Designing a minibinder against a Corynebacterium MmcQ/YjbR family protein

The target is an MmcQ/YjbR family DNA-binding protein from Corynebacterium.

Target sequence: MSLSPSLHSLVRDVALQQANAEEMPFAGTWEAFKVKGKWFALLGMLNGKQILNVKVDPFEGERLRETYRGITPGYHMNKRHWITITEGEDVPAELVKELVVDSYRLVSGL

Starting binder sequence: MSLRERFRRRARRVLREVFRVENVEEYLNYIMEEVDFEDIDEENVDDEEFMEFIVSSYIPEFRRKLRSR

The predicted pose of the binder on its target:
């Protein structure tokens, strides 16, 4: 076992534990997870680093971006409703897991 | 041109030219119904790689829908 799982591996494990979550077929460097036909987590690469996009409440997204260097406005996504988490920064693995679950709940409960 | 119309034009081209699906307008109509345009950054509709990724994520869904109808 490596010293720690990669961001993508961690997210994939959490996302696929969610009820009715579907992993979309992989194309290029992107991978997506959906519930009820809507994205709740996207995996990609940016500047050689693994990234995660998740949906958030805009108020919470603003707070997260102000708190963590590793959290920025959603890359390729709506900047109010999505954030990007970059591997190798200041975001703890437990927070990554929480954000994936929160995104799933936001998308599935709407 | 609205984001929705720009997306439609790009997605049609990707379906026809990259994925070469047999019933482009049927796939396109499905995609246009399913996409939440609040998720999409207006500035990235011109990014071909990302558009290909978006479109590709819907193709298996529609194929499953056709088989299970």
């Amino acid at each position: 076992m490596s010293l720690s799982p990669s961001l993508h591996s961690l997210v994939r494990d959490v996302a696929l534990q969610q009820a009715n979550a579907e992993e979309m077929p992989f194309a290029g460097t992107w991978e997506a997870f959906k519930v009820k036909g809507k994205w709740f987590a996207l995996l990609g690469m940016l500047n050689g680093k693994q990234i995660l996009n998740v949906k958030v409440d805009p108020f919470e997204g603003e707070r997260l971006r102000e708190t963590y260097r590793g959290i920025t406005p959603g890359y390729h996504m709506n900047k109010r409703h999505w954030i990007t988490i970059t591997e190798g920064e200041d975001v703890p693995a437990e927070l990554v897991k929480e954000l994936v679950v929160d995104s799933y709940r936001l998308v599935s409960g709407l | 041109m609205s984001l929705r119309e720009r997306f439609r034009r790009r997605a049609r081209r990707v379906l026809r030219e990259v994925f070469r699906v047999e019933n482009v307008e049927e796939y396109l109509n499905y995609i246009m119904e399913e996409v939440d345009f609040e998720d999409i950054d207006e500035e990235n509709v011109d990014d071909e790689e990302f558009m290909e990724f978006i479109v590709s994520s819907y193709i298996p869904e529609f194929r499953r829908k056709l088989r299970s109808r």

Every structure and outcome here is a computed prediction, not a measurement.

1. What happens when the binder's phenylalanine 53, in helix 3, is changed to tryptophan? Prediction: The edit is expected to enhance affinity greatly, and this variant becomes the best design so far. Phe53 rests against the target's Trp30 and Leu42. Trp53 keeps both and also reaches Phe26, Trp39, His76 and Met77, so the larger ring probably fills this mostly hydrophobic patch more completely. Elsewhere, binder Asn44 gains a hydrogen bond to the target's His76 backbone, while binder Asp41 loses its salt bridge to target Lys79.

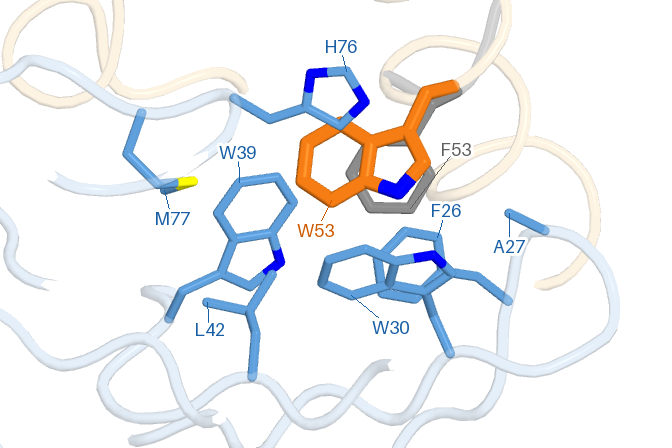
Phenylalanine 53 to tryptophan, with the old side chain in gray, the new one in orange, and target residues including Trp30, Trp39 and Leu42 in blue. Dashes in these pictures mark polar contacts in a single prediction; the discussion ignores those that don't recur across predictions.

2. With Trp53 in place, what does changing the binder's loop residue asparagine 44 to leucine do? Prediction: The variant comes out ahead in the prediction and is carried forward. Leucine trades the hydrogen bond to the target's His76 backbone for nonpolar contact with that residue. Binder Asp41 now lies against target His76 and Met77 and forms a backbone-to-backbone hydrogen bond with His76, although Trp53 loses touch with Met77. The gain may come from a better-seated loop as much as from leucine itself.

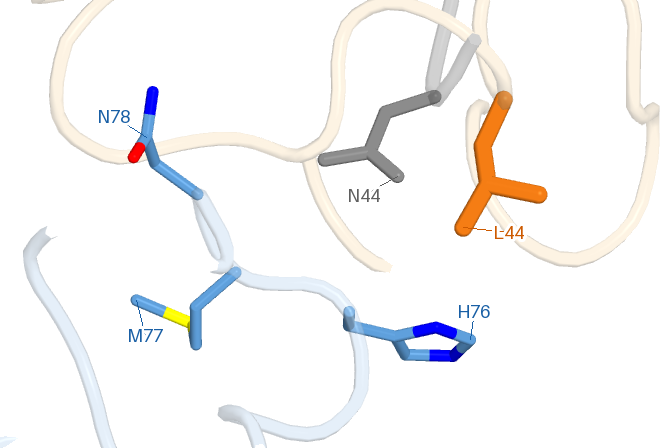
Asparagine 44 to leucine, beside target His76, Met77 and Asn78.

3. In the same binder loop, how does isoleucine 40 to serine fare? Prediction: It is predicted to be very harmful, and Ile40 stays. Isoleucine lies against the target's Trp39, whereas the serine variant yields no reliable model of the complex. A small polar side chain presumably cannot replace this hydrophobic support for the loop.

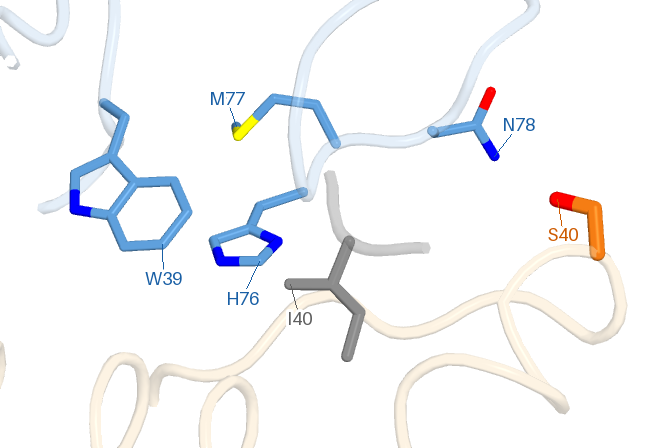
Isoleucine 40 to serine, overlaid on the earlier pose near target Trp39 and Met77.

4. What is the effect of isoleucine 54 to phenylalanine in the binder's helix 3? Prediction: The variant underperforms the best design so far in silico and is dropped. Both side chains touch the target's Trp39, so the ring adds no new partner. Meanwhile, binder Asp41 loses its backbone hydrogen bond and packing with target His76, suggesting that the extra bulk disturbs the loop.

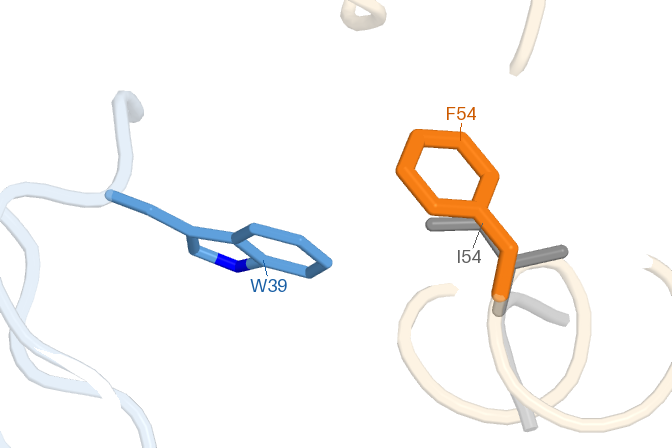
Isoleucine 54 to phenylalanine, next to target Trp39.

5. Farther along the binder's helix 3, what follows from glutamate 61 to alanine? Prediction: The edit is expected to reduce affinity and is not kept. Glu61 lies against the target's Met24 and Lys34 and forms a salt bridge with the lysine. Alanine retains only the Met24 contact, so the missing charge pair is a likely cause.

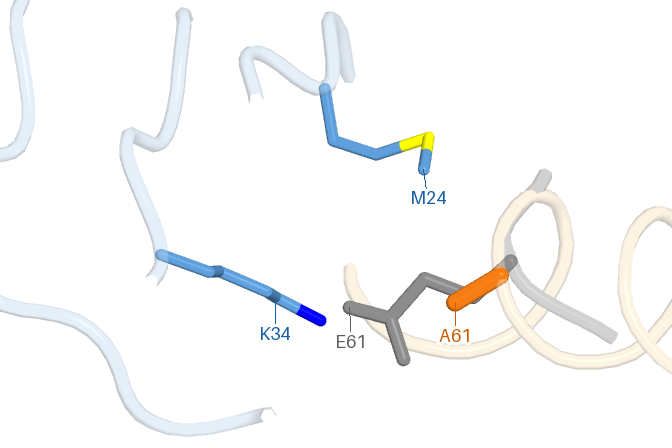
Glutamate 61 to alanine, with target Met24 and Lys34.

6. How does the binder respond to aspartate 41 to serine in its loop? Prediction: The edit is predicted to be harmless but no real help, so Asp41 stays. Serine gives up the salt bridge that Asp41 makes with target Lys79 in the best design so far. It keeps the Met77 contact and the backbone hydrogen bond to His76, and adds another bond to that backbone. Binder Glu43 takes over the Lys79 bridge and binder Asp47 bonds to His76, which may offset packing lost at binder positions 53, 57 and 61.

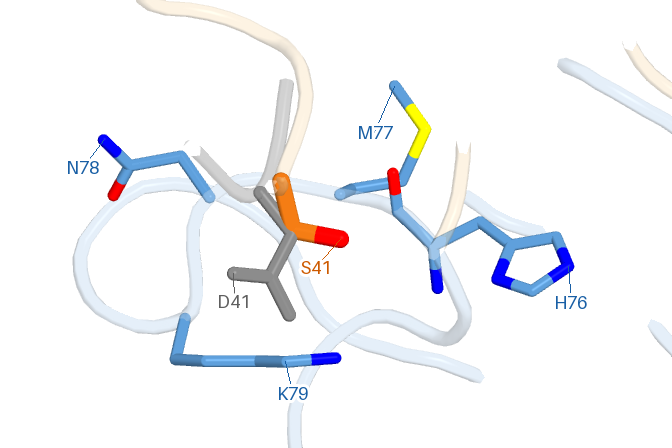
Aspartate 41 to serine, beside target His76, Met77 and Lys79.

7. What comes of phenylalanine 50 to serine in the binder's helix 3? Prediction: This variant comes out behind in the prediction and is set aside. Serine still touches the target's His76 and even hydrogen-bonds to it, and binder Glu38 gains a salt bridge with target Lys55. However, binder Asp41 loses its contacts with His76 and Met77. The aromatic ring may support this part of the interface in a way that a small hydroxyl group cannot.

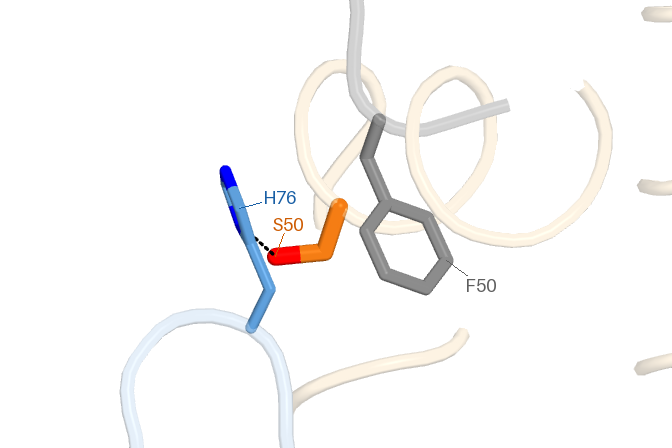
Phenylalanine 50 to serine, next to target His76.

8. What if the binder takes two edits together, isoleucine 40 to tryptophan and tryptophan 53 to leucine? Prediction: The pair is expected to reduce affinity sharply, and neither edit is kept. The binder settles into a different position, with Trp40 touching the target's Leu42 and Met77 as well as Trp39. Leu53 retains only target Trp30, losing Phe26, Trp39, Leu42 and His76. A large ring in the loop apparently does not substitute for one on the helix, though the variant cannot separate the two effects.

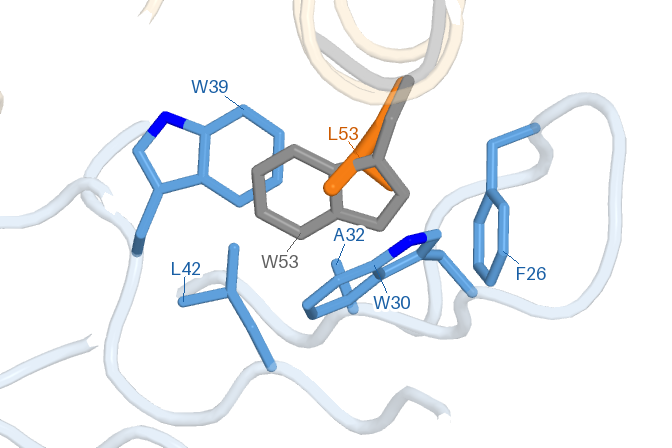
Tryptophan 53 to leucine, with target residues including Phe26, Trp30, Trp39 and Leu42.

9. How does leucine 44 to phenylalanine in the binder's loop compare with the best design so far? Prediction: The two come out about level, and Leu44 remains. Phenylalanine adds target Trp39 to the existing His76 contact, and binder Glu43 and Asp47 also meet His76. But the binding geometry changes, and binder Trp53 loses target Phe26, Trp39 and His76. The gains and losses seem to cancel.

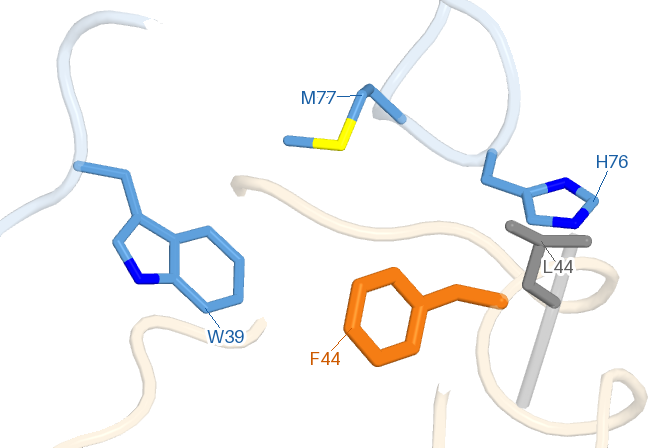
Leucine 44 to phenylalanine, near target Trp39, His76 and Met77.

10. What is the result of pairing aspartate 39 to glycine with leucine 44 to glutamine in the binder's loop? Prediction: The combination is predicted to be severely harmful and is discarded. No dependable binding arrangement emerges. Asp39 normally nestles against the target's Trp39 and Trp82, forms a salt bridge with Lys55, and hydrogen-bonds to Trp82 and, backbone to backbone, to Asn78. Glycine removes the side chain behind most of these contacts and may loosen the loop. Glutamine also replaces the nonpolar group touching target His76, so either edit could contribute.

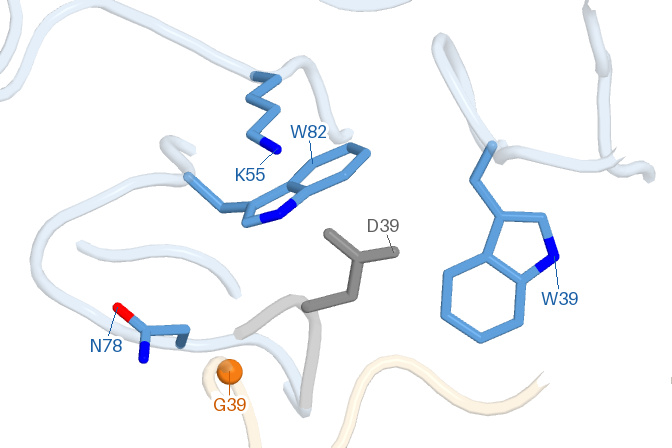
Aspartate 39 to glycine, overlaid on the earlier pose with target Trp39, Lys55, Asn78 and Trp82.

11. Where does glutamate 61 to glutamine leave the binder? Prediction: The variant underperforms in silico, so Glu61 stays. Glutamine has nearly the same shape and still lies against the target's Met24 and Lys34, but a neutral hydrogen bond replaces the salt bridge. Binder Asp41 also loses packing with target His76. Together with the alanine result, this suggests that the negative charge itself matters.

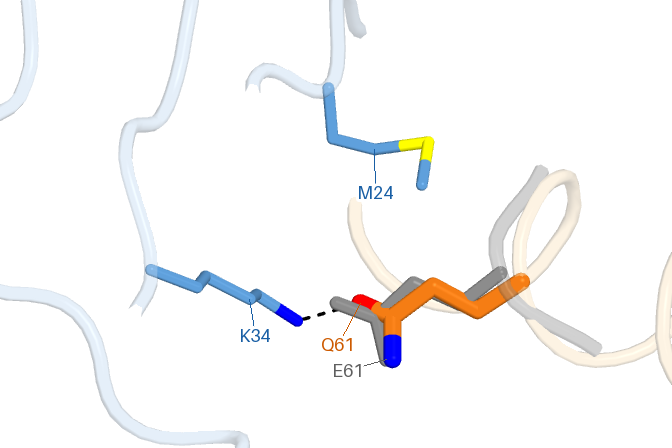
Glutamate 61 to glutamine, with target Met24 and Lys34.

12. What does aspartate 41 to valine do in the binder's loop? Prediction: It is expected to reduce affinity greatly and is not adopted. Valine keeps only the contact with target Met77, losing the Lys79 salt bridge and both the packing and backbone hydrogen bond with His76. Since serine is tolerated, lost charge alone is an unlikely explanation. A branched, nonpolar side chain may suit neither the loop's shape nor its polar surroundings.

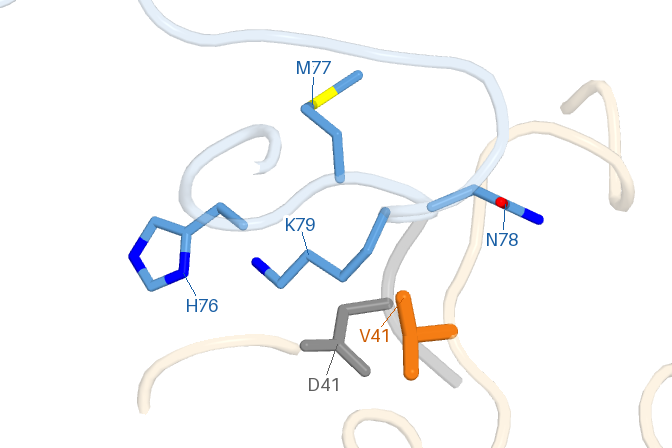
Aspartate 41 to valine, beside target His76, Met77 and Lys79.

13. How does the design fare with the binder's aspartate 39 changed to lysine? Prediction: The variant falls far behind in the prediction, and Asp39 stays. The complex cannot be modelled with confidence. Lysine would put a long, positive side chain where a short acid pairs with the target's Lys55 and accepts a hydrogen bond from Trp82. Charge repulsion and poor fit are both plausible, and this single edit shows how sensitive the position is.

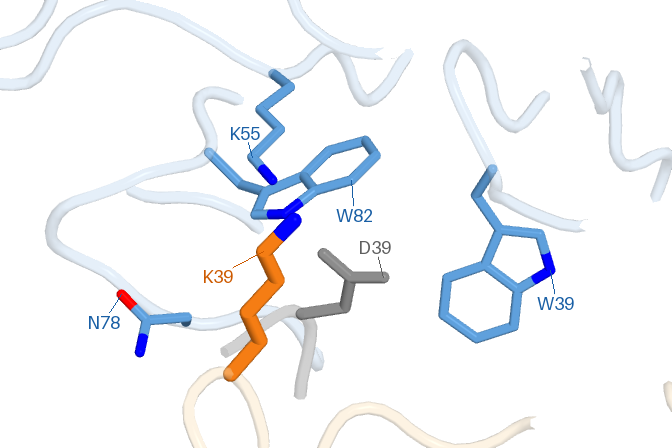
Aspartate 39 to lysine, overlaid on the earlier pose with target Trp39, Lys55, Asn78 and Trp82.

14. What happens with glutamate 61 to leucine on the binder's helix 3? Prediction: The edit is predicted to be harmful and is dropped. Leucine only grazes the target's Met24 and Pro25 and loses Lys34. Binder Glu34 forms a salt bridge with that lysine instead, but binder Asp41, Trp53 and Arg64 each lose some packing. As with alanine and glutamine, a neutral residue seems unable to secure this part of the helix.

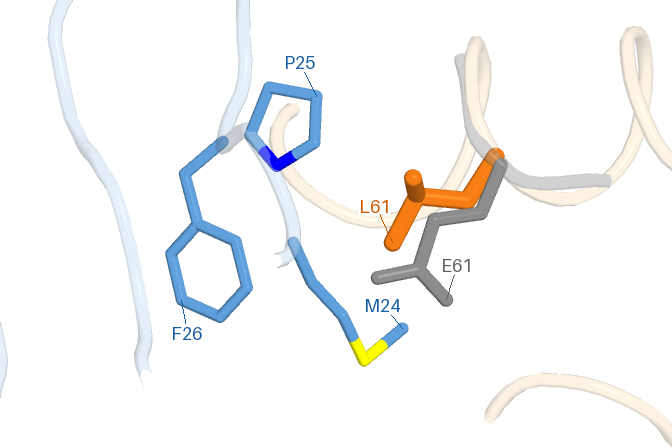
Glutamate 61 to leucine, near target Met24, Pro25 and Phe26.

15. What is the effect of the binder's tryptophan 53 to methionine? Prediction: The variant underperforms by a wide margin in silico, so Trp53 is retained. Methionine reaches the target's Phe26, Trp30 and His76 but misses Trp39 and Leu42. Binder Asp41 also loses its hold on His76. A slim, flexible chain probably cannot fill the space that tryptophan's broad ring occupies, so hydrophobicity alone appears insufficient.

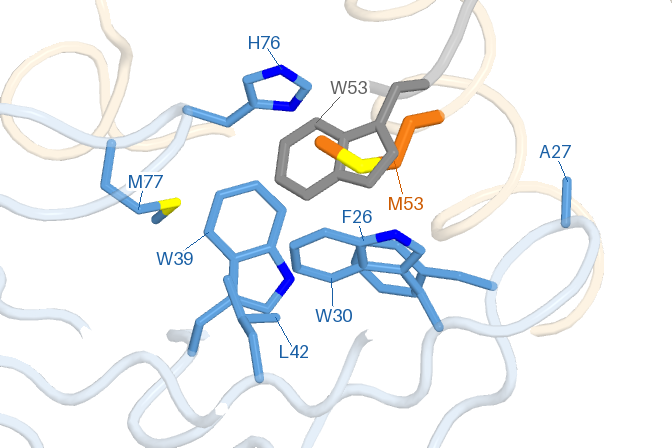
Tryptophan 53 to methionine, among target residues including Trp30, Trp39, Leu42 and His76.

16. What do phenylalanine 50 to tyrosine and serine 57 to phenylalanine do together on the binder's helix 3? Prediction: They are expected to enhance affinity greatly, and both enter the best design so far. Tyr50 keeps the contact with target His76 and adds a hydrogen bond to its backbone. Ser57 touches only target Phe26, whereas Phe57 spreads across Ala27, Trp30, Ala32, Trp39 and Leu42. Binder Glu34 and Glu38 gain salt bridges to target Lys34 and Lys55 respectively, while binder Asp41 and Leu44 let go of His76. Fuller hydrophobic packing is a plausible reason, but neither edit can be credited alone.

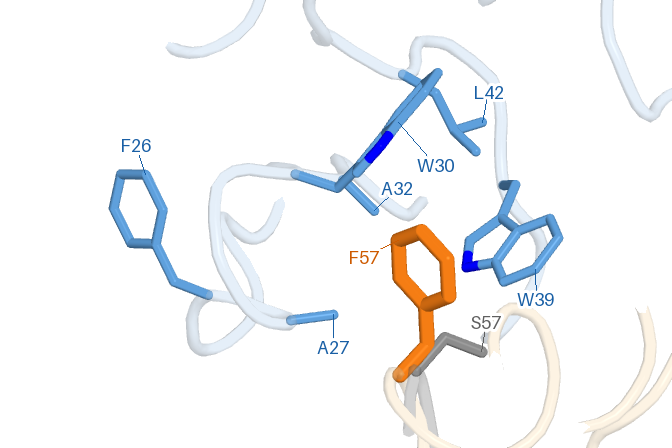
Serine 57 to phenylalanine, among target residues including Ala27, Trp30, Ala32, Trp39 and Leu42.

17. On that updated binder, how do aspartate 39 to glutamate and phenylalanine 57 to leucine perform together? Prediction: The variant comes out far behind in the prediction, and both edits are discarded. Glu39 keeps the links to target Lys55, Asn78 and Trp82 and adds a hydrogen bond to His81, but no longer packs against Trp39 or Trp82. Leu57 touches only target Phe26 and Trp39, and the salt bridges from binder Glu34 and Glu38 disappear. Both the longer acid and the smaller hydrophobic group may fit less well, and their shares cannot be separated.

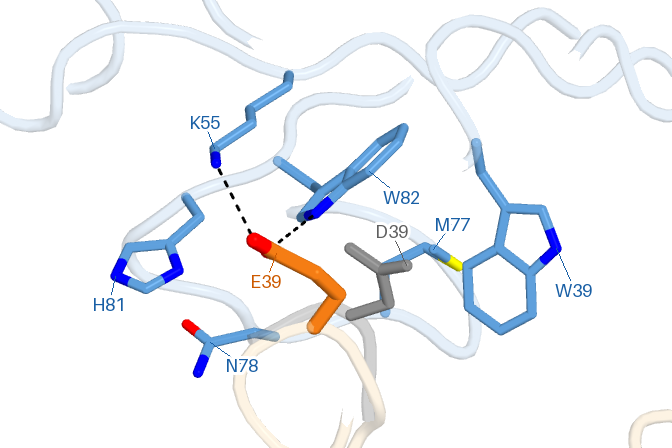
Aspartate 39 to glutamate, with target residues including Trp39, Lys55, Asn78, His81 and Trp82.

The best design overall is variant 16, which carries Leu44, Tyr50, Trp53 and Phe57. It far outperforms the starting binder in silico, and its interface is modelled with confidence.

Final binder sequence: MSLRERFRRRARRVLREVFRVENVEEYLNYIMEEVDFEDIDEELVDDEEYMEWIVSFYIPEFRRKLRSR

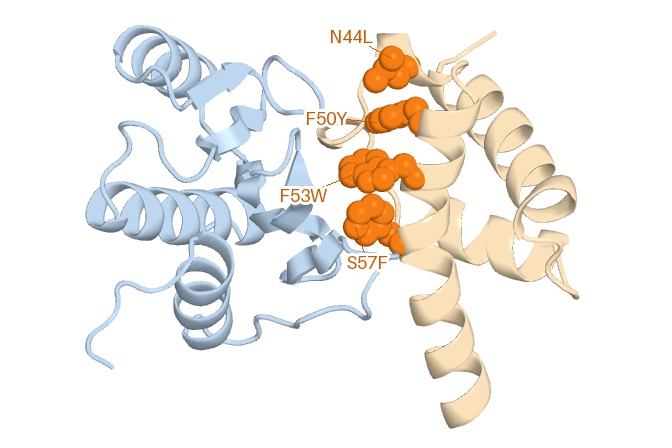
The final complex, with the target in pale blue, the binder in pale orange, and side chains that differ from the start as orange spheres.

The predictions favor large aromatic side chains on the binder's helix 3, with Trp53 and Phe57 covering the target's hydrophobic patch around Trp30, Trp39 and Leu42, and Tyr50 meeting His76. Positions 57 and 50 take these residues only as a pair, so their separate worth is uncertain. Binder Ile40 and Ile54 are best left as they are. Position 44 accepts leucine or phenylalanine, although Leu44 no longer touches the target in the final model.

Around this core, the predictions favor acids facing the target's lysines, especially binder Asp39 at Lys55 and Trp82, and binder Glu61 at Lys34. Position 41 suits a small polar residue, either aspartate or serine. They disfavor a smaller side chain at 53, serine at 40 or 50, phenylalanine at 54, valine at 41, a neutral residue at 61 and a positive charge at 39.